# Nanobody substitutions against a bacterial methyltransferase family protein

The target was a bacterial methyltransferase family protein.

Target sequence: MDANSPNKYAGSELELFSAVRNWKAYWCGQIQPLVEGDVLEVGAGIGSNTCVLDDGSARRWLCLEPDPELCIELRENVRATAAQRCYDTVCGTLASLDGQSFDTIVYIDVLEHIKDDRQELKRAASLLRPGGHLIVLSPAHNRLFSPFDAAIGHFRRYNRSMLQAISPAGLRLERMRYLDCAGMLLSAANMLLLRQSMPSKAQLQVWDRWIIPISRVLDPVFLYSVGKTIIAVWSKPER

Starting nanobody, numbered sequentially along the chain: DVQLQASGGGSVQAGGSLRLSCVASQNISRFSYTGWYRQVPGSQRERVALIGEDETFVAGSVEGRFTISRDNAKNSIYLQMNNLKPEDSAVYYCRAFYYTAYWGQGTQVTVSS

Computed backbone of the complex, before any changes:
């Protein structure tokens, strides 16, 4: 898995980071109202999503990252950009959080990197308080799985039935939405015509600048039934 | 780059009503969410009400009493606050979010018992 490459670039990464701003704004808007209370961000990486998702209303925010080198950068990045809160950082996995519980647990582009995703979500559910939410955002559709996915350490892409099948006992599936319908059509066409090409910086800029805004308008028209990314939200019933 | 001007605050007796307004310098339809937060000095900022393209959020503490709405033609977001209680006293900030959060300057709401 090469989780370090795209997120560790120094000055020139400002352009790449800008290339996905529309995408981050879009998916953050889908889940931000659900992110409240004591928040656990699993697989925070270098913290590139942390401050975009946090609107300042959470009581506590813990960033969990197993890679020690990413954790060093994570601590620096969240300290440098924190306006109103001190972020907790833990270098580890869910096992490192024994005895803790949370109101919100989020996996943003993380679960696809975990071999035993069913056990992972079972453990996450055990850390979730009554009334809390478990949120997963991951690449959709195994038929779109590419050499790029393998190169960055993805085990799979998800669809609705796969996420339903790994739903933790005791949690209720509240929402499942596909995002980026236009991007899905482009990825499918690319596989048919050009075969499994790796994305370039220019392709990411076009996708973020032009394709994502189109998808943002179209996805609700299709009732979020088709798209290149899938969001699932579970809740734990109140006692 | 985006400016938000909040207004409509003031003092009111418990049980009264106020209507907050927030005018954006840009088209509000470009934002994922727009809405209202409140803060009592020394306390955490509280999410009050948000309005997006196809859904709204209203905090449980004000459900049934506060209504959020927007007018895209006027680039304005409104918070209708009814049956106000002393615990609703705070500085109310409007916020617009699209990747970066933009905040208004705030408007004071004071509810006397």
């Amino acid at each position: 898995m090469d989780a370090n490459s795209p997120n560790k670039y120094a000055g020139s990464e400002l352009e790449l980071f800008s290339a996905v701003r529309n995408w981050k704004a879009y998916w953050c808007g889908q889940i931000q109202p659900l992110v409240e209370g004591d928040v656990l961000e699993v697989g925070a990486g270098i913290g590139s999503n942390t401050c975009v998702l946090d609107d300042g209303s959470a009581r506590r925010w813990l960033c969990l990252e197993p890679d020690p080198e990413l954790c060093i950068e994570l601590r620096e990045n969240v300290r440098a950009t924190a306006a109103q809160r001190c972020y907790d950082t833990v270098c580890g996995t869910l096992a490192s959080l024994d005895g803790q519980s949370f109101d919100t647990i989020v996996y943003i582009d993380v679960l696809e990197h975990i071999k035993d995703d069913r056990q992972e979500l079972k453990r996450a559910a055990s850390l979730l308080r009554p009334g809390g939410h478990l949120i997963v955002l991951s690449p959709a559709h195994n038929r779109l799985f590419s050499p790029f996915d393998a190169a960055i350490g993805h085990f799979r892409r998800y669809n609705r039935s796969m996420l339903q099948a790994i739903s933790p006992a005791g949690l209720r599936l509240e929402r499942m939405r596909y995002l980026d319908c236009a991007g899905m059509l482009l990825s499918a066409a690319n596989m048919l015509l050009l075969r499994q090409s790796m994305p370039s910086k220019a392709q990411l800029q076009v996708w973020d600048r032009w394709i994502i805004p189109i998808s943002r308008v179209l996805d609700p028209v299709f009732l979020y039934s088709v798209g290149k990314t899938i969001i699932a939200v579970w809740s734990k019933p109140e006692r | 780059d985006v400016q938000l001007q909040a207004s409509g605050g003031g003092s009111v007796q418990a049980g009264g009503s106020l209507r907050l307004s927030c005018v954006a310098s840009q088209n509000i339809s470009r934002f994922s969410y727009t809405g209202w937060y409140r803060q009592v000095p020394g306390s955490q900022r509280e999410r009050v009400a948000l309005i997006g393209e196809d859904e709204t959020f209203v905090a449980g503490s004000v459900e049934g009493r506060f209504t959020i709405s927007r007018d895209n033609a006027k680039n304005s977001i409104y918070l209708q606050m009814n049956n106000l209680k002393p615990e609703d006293s705070a500085v109310y900030y409007c916020r617009a979010f699209y990747y970066t959060a933009y905040w208004g300057q705030g408007t004071q709401v004071t509810v006397s018992s």

All structures and outcomes here were computed predictions, untested by experiment.

## 1. E53L/Y99F

Predicted binding of the E53L/Y99F variant was on par with that of the starting design, which remained the reference. In the binder's CDR3, Tyr99 had rested against target Phe17, Arg21, Lys24 and Val52. Phenylalanine kept all but Phe17, suggesting that the ring mattered more than its hydroxyl. In CDR2, Glu53 had lacked a stable partner, and leucine only grazed target Arg216 and Pro220. Binder Arg30 and Tyr98 lost their contacts with Arg216.

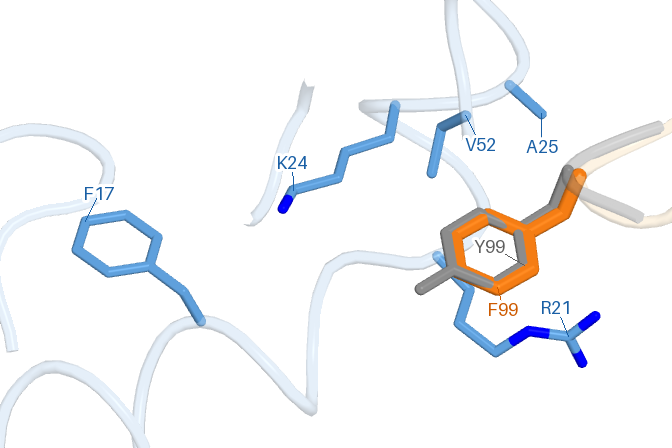
Y99F, with the old side chain in gray, the new one in orange, and target Phe17, Arg21, Lys24 and Val52 in blue. Each close-up shows one of several predicted models, with close polar atoms joined by dashes; the text follows the consensus of the predictions, so the two can differ.

## 2. S32R/D54A

Compared with the reference, S32R/D54A was predicted to bind far worse. Ser32 in CDR1 had hydrogen-bonded to the backbone of target Ala25, and Asp54 in CDR2 to target Tyr224. The variant could not be placed reliably. Alanine lacked a hydrogen-bonding side chain, and arginine brought bulk and positive charge near target Arg216, so either may have been responsible.

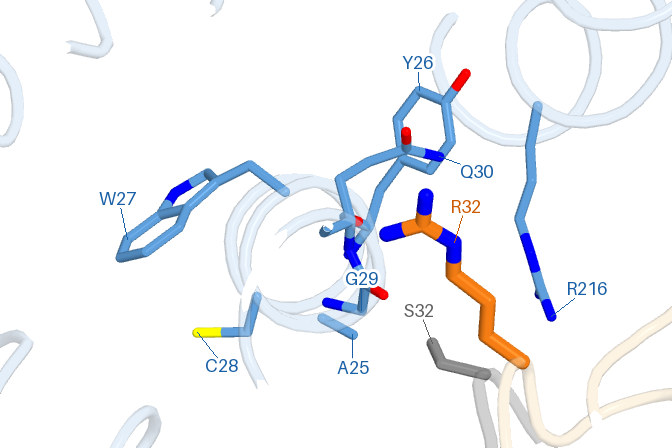
S32R laid onto the reference's pose, near target Ala25, Gly29 and Arg216.

## 3. S32N/E53D

In silico, the affinity of S32N/E53D was about level with the reference. Binder Asn32 kept the bond to target Ala25, leaned on Gly29 and added a hydrogen bond to Arg216, while binder Asp53 found no lasting partner. Losses elsewhere may have offset these gains: the backbones of binder Arg30 and Phe31 released target Arg216, and binder Asp54 lost its bond to target Tyr224.

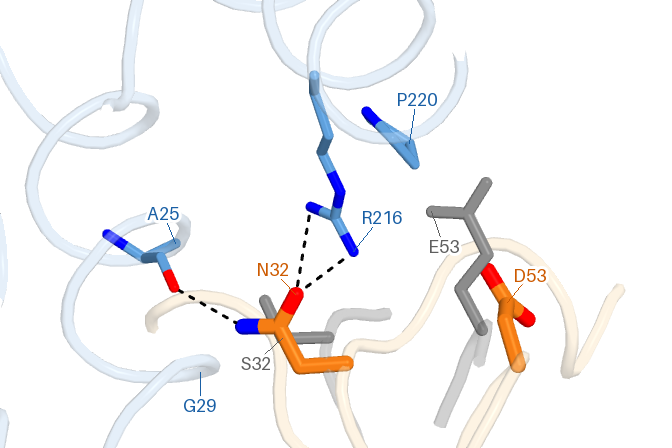
S32N/E53D with target Ala25, Gly29, Arg216 and Pro220.

## 4. R95T

Modelled binding after R95T was far weaker. Arg95, at the base of CDR3, had hydrogen-bonded to Gln32 in a target helix. No dependable binding arrangement emerged with threonine, which was probably too short to reach that partner and also removed a positive charge near target Asp55.

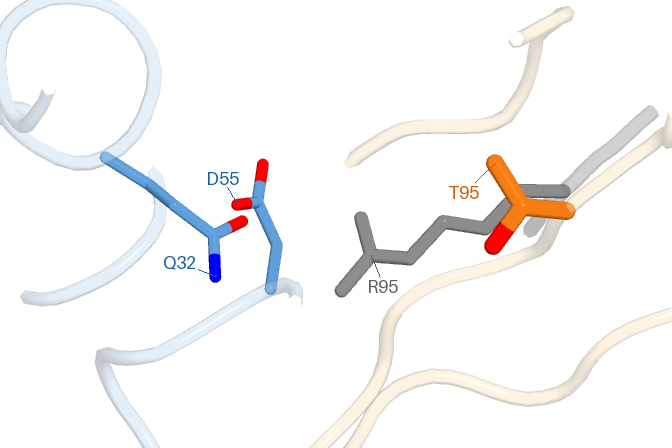
R95T with target Gln32 and Asp55.

## 5. R95D/Y99R

As a result of R95D/Y99R, much predicted affinity was lost, and the complex became uncertain. Aspartate shortened the binder side chain that had reached target Gln32 and reversed its charge. Arginine replaced the binder's ring beside target Arg21 and Lys24, where like charges may have repelled. The two effects could not be separated.

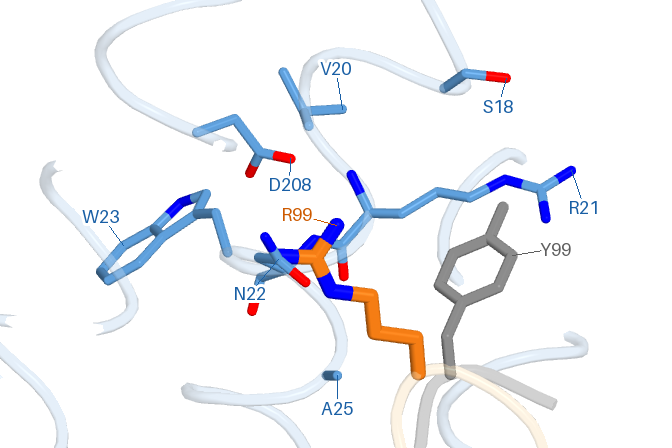
Y99R laid onto the reference's pose, near target Arg21, Asn22 and Ala25.

## 6. F57I

The F57I variant's computed binding was far weaker than that of the reference. Phe57 in CDR2 had only brushed target Pro33, yet isoleucine left the nanobody without a convincing position. So slight a contact did not explain the loss, although the ring may have supported the binder's own structure.

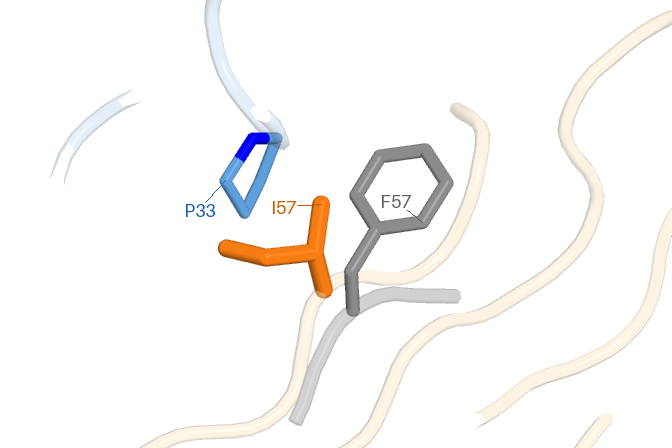
F57I beside target Pro33.

## 7. S29G/Y98M

Set against the reference, predicted binding of S29G/Y98M was judged far worse. Ser29 in CDR1 had made only glancing contact with target Arg216, whereas Tyr98 in CDR3 had hydrogen-bonded to target Asn22 and lain against Asn22, Ala25 and Arg216. The new contacts could not be trusted. Methionine lacked tyrosine's ring and hydroxyl, and glycine may have loosened CDR1.

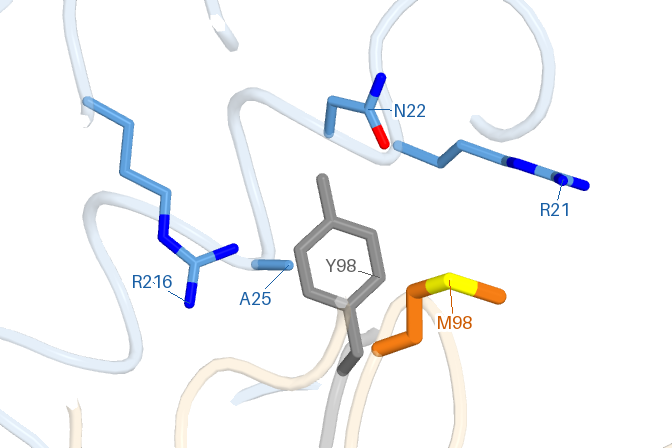
Y98M with target Arg21, Asn22, Ala25 and Arg216.

## 8. R30N

In silico, the affinity of R30N declined sharply, and no reliable complex formed. Arg30 in CDR1 had bonded to target Arg216 through its backbone, which asparagine could also have done. That bond had disappeared without penalty in trials 1 and 3, so the contacts left this result unexplained.

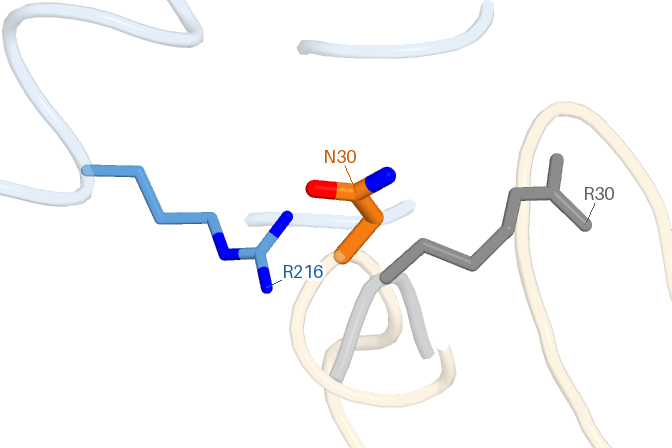
R30N beside target Arg216.

## 9. F97L/Y99L

Binding after F97L/Y99L was predicted to be far weaker. In CDR3, Phe97 had covered target Cys28 and Val52, and Tyr99 had shared Val52. With both rings gone, the binder's placement was unresolved. Leucine preserved hydrophobicity but perhaps lacked the reach and flat surface to fit this helical patch.

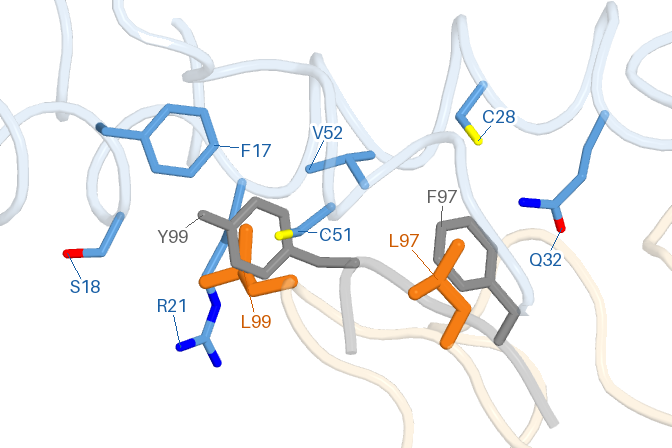
F97L/Y99L with target Phe17, Arg21, Cys28 and Val52.

## 10. D54M/Y99Q

D54M/Y99Q cost a great deal of predicted affinity, so the starting design still stood as the reference. No credible binding mode remained. Methionine removed the binder carboxylate that had bonded to target Tyr224, and glutamine removed the ring lying along target Arg21 and Lys24. Either loss could have mattered.

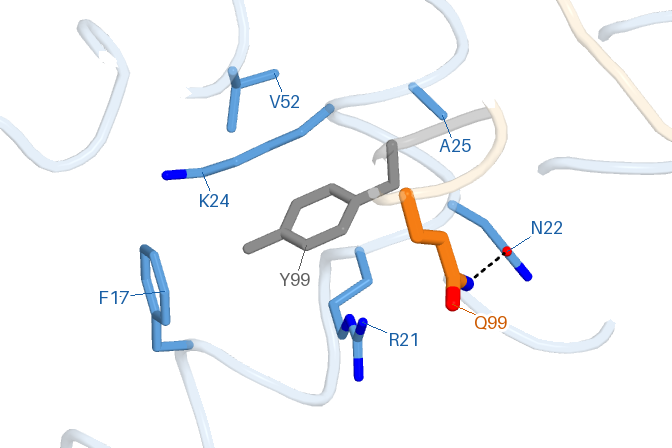
Y99Q with target Phe17, Arg21, Lys24 and Val52.

## 11. E53N/F97K

The E53N/F97K variant's predicted binding was stronger than that of the reference. Binder Lys97 traded phenylalanine's hydrophobic contacts for a hydrogen bond to the backbone of target Val52, a plausible role for an amine on a flexible chain. Binder Asn53 merely skimmed target Arg216.

Elsewhere, binder Tyr33 gained a bond to the backbone of target Gly29, while binder Phe31, Arg95 and Tyr98 lost bonds to the side chains of target Arg216, Gln32 and Asn22, respectively. Neither substitution could be credited alone, and both entered the new reference.

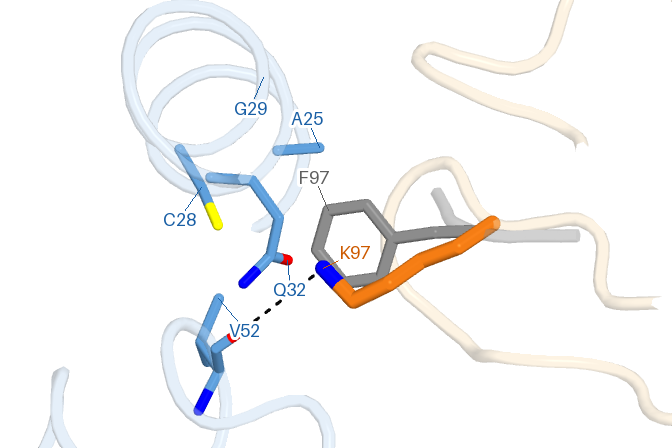
F97K with target Cys28, Gly29, Gln32 and Val52.

## 12. Y98D

Assessed against the updated reference, Y98D was predicted to bind better. Binder Tyr98 had touched target Asn22, Ala25 and Arg216 and bonded to the Asn22 backbone. Aspartate kept the Ala25 contact and formed a salt bridge with Arg216, a charge pairing that probably drove the gain.

Binder Ser32 also acquired a bond to Arg216 as binder Arg30 lost its own, and binder Tyr99 exchanged contact with target Ala25 for Lys24. Y98D was carried forward.

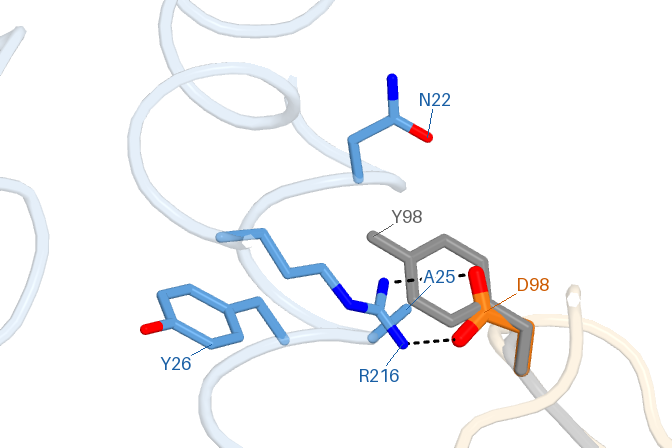
Y98D with target Asn22, Ala25, Tyr26 and Arg216.

## 13. K97R/D98E

In silico, the affinity of K97R/D98E fell far below the reference. Binder Arg97 retained the bond to target Val52, packed against it and added a bond to Gln32. Binder Glu98, however, lost the salt bridge to target Arg216 and hardly met Ala25. Binder Ser32 also lost its bond to Arg216, and binder Tyr33 drew away from Gln32. With charges unchanged, side-chain length and shape seemed to matter. Neither substitution was kept.

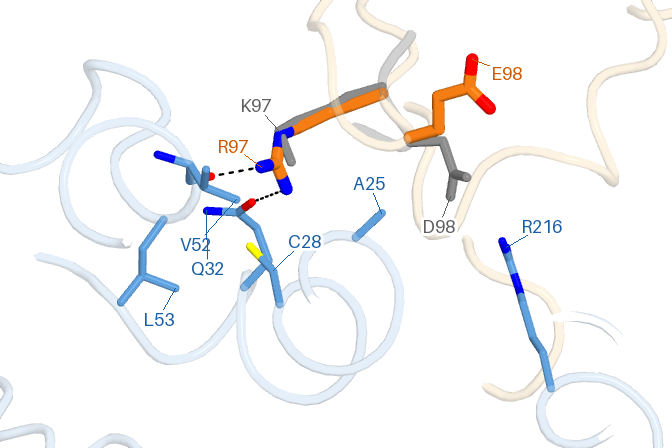
K97R/D98E with target Ala25, Gln32, Val52 and Arg216.

## 14. S32D/Y33L

Modelled binding after S32D/Y33L was stronger. In CDR1, Asp32 replaced serine's hydrogen bonds to target Ala25 and Arg216 with packing against both and a salt bridge to Arg216. Binder Leu33 gave up tyrosine's bond to target Gly29 but still covered Gly29, Gln32 and Pro33.

In CDR2, Asn53 now bonded to the backbone of target Arg216, and Asp54 gained a salt bridge to target Arg177 and contact with the face of the site at Tyr224. Binder Asp98 lost its Ala25 and Arg216 contacts, so Asp32 appeared to have taken over its role. Both substitutions were kept, their separate contributions unknown.

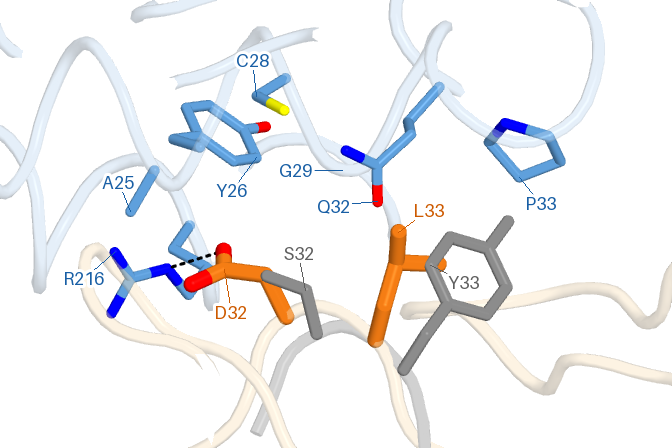
S32D/Y33L with target Ala25, Gly29, Gln32, Pro33 and Arg216.

## The resulting design and the target's preferences

The best design carried S32D/Y33L/E53N/F97K/Y98D. It was predicted to bind far better than the start, with a confidently modelled interface.

Final sequence: DVQLQASGGGSVQAGGSLRLSCVASQNISRFDLTGWYRQVPGSQRERVALIGNDETFVAGSVEGRFTISRDNAKNSIYLQMNNLKPEDSAVYYCRAKDYTAYWGQGTQVTVSS

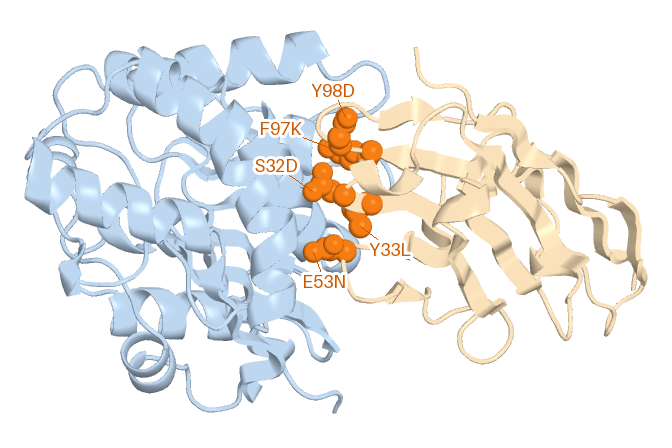
The final complex, with the target in pale blue, the binder in pale orange and the substituted side chains as orange spheres.

Much of the predicted interface rested on unchanged binder residues. In the framework, Arg47 bonded to the backbones of target Gln32, Pro33 and Val35 and paired with Asp55, Tyr37 also bonded to target Asp55, and Gln44 reached target Gly56 and Ala58. In CDR2, Leu50 and Phe57 covered target Pro33, while acidic Asp54 and Glu55 engaged the basic patch of target Arg175 and Arg177.

The predictions favored a short acidic side chain near target Arg216, supplied from binder position 98 or 32. Y98D was the only gain traced to a single substitution. With less certainty, they favored a binder with leucine at 33, asparagine at 53, lysine at 97 and an aromatic ring at 99, although Lys97 and Asp98 were not among the final contacts.

They disfavored the single replacements of binder Arg30, Phe57 and Arg95. On the weaker evidence of paired substitutions, they also argued against removing the binder's Asp54 or its ring at 99, placing arginine at 32, or enlarging Lys97 and Asp98 together, even with their charges preserved.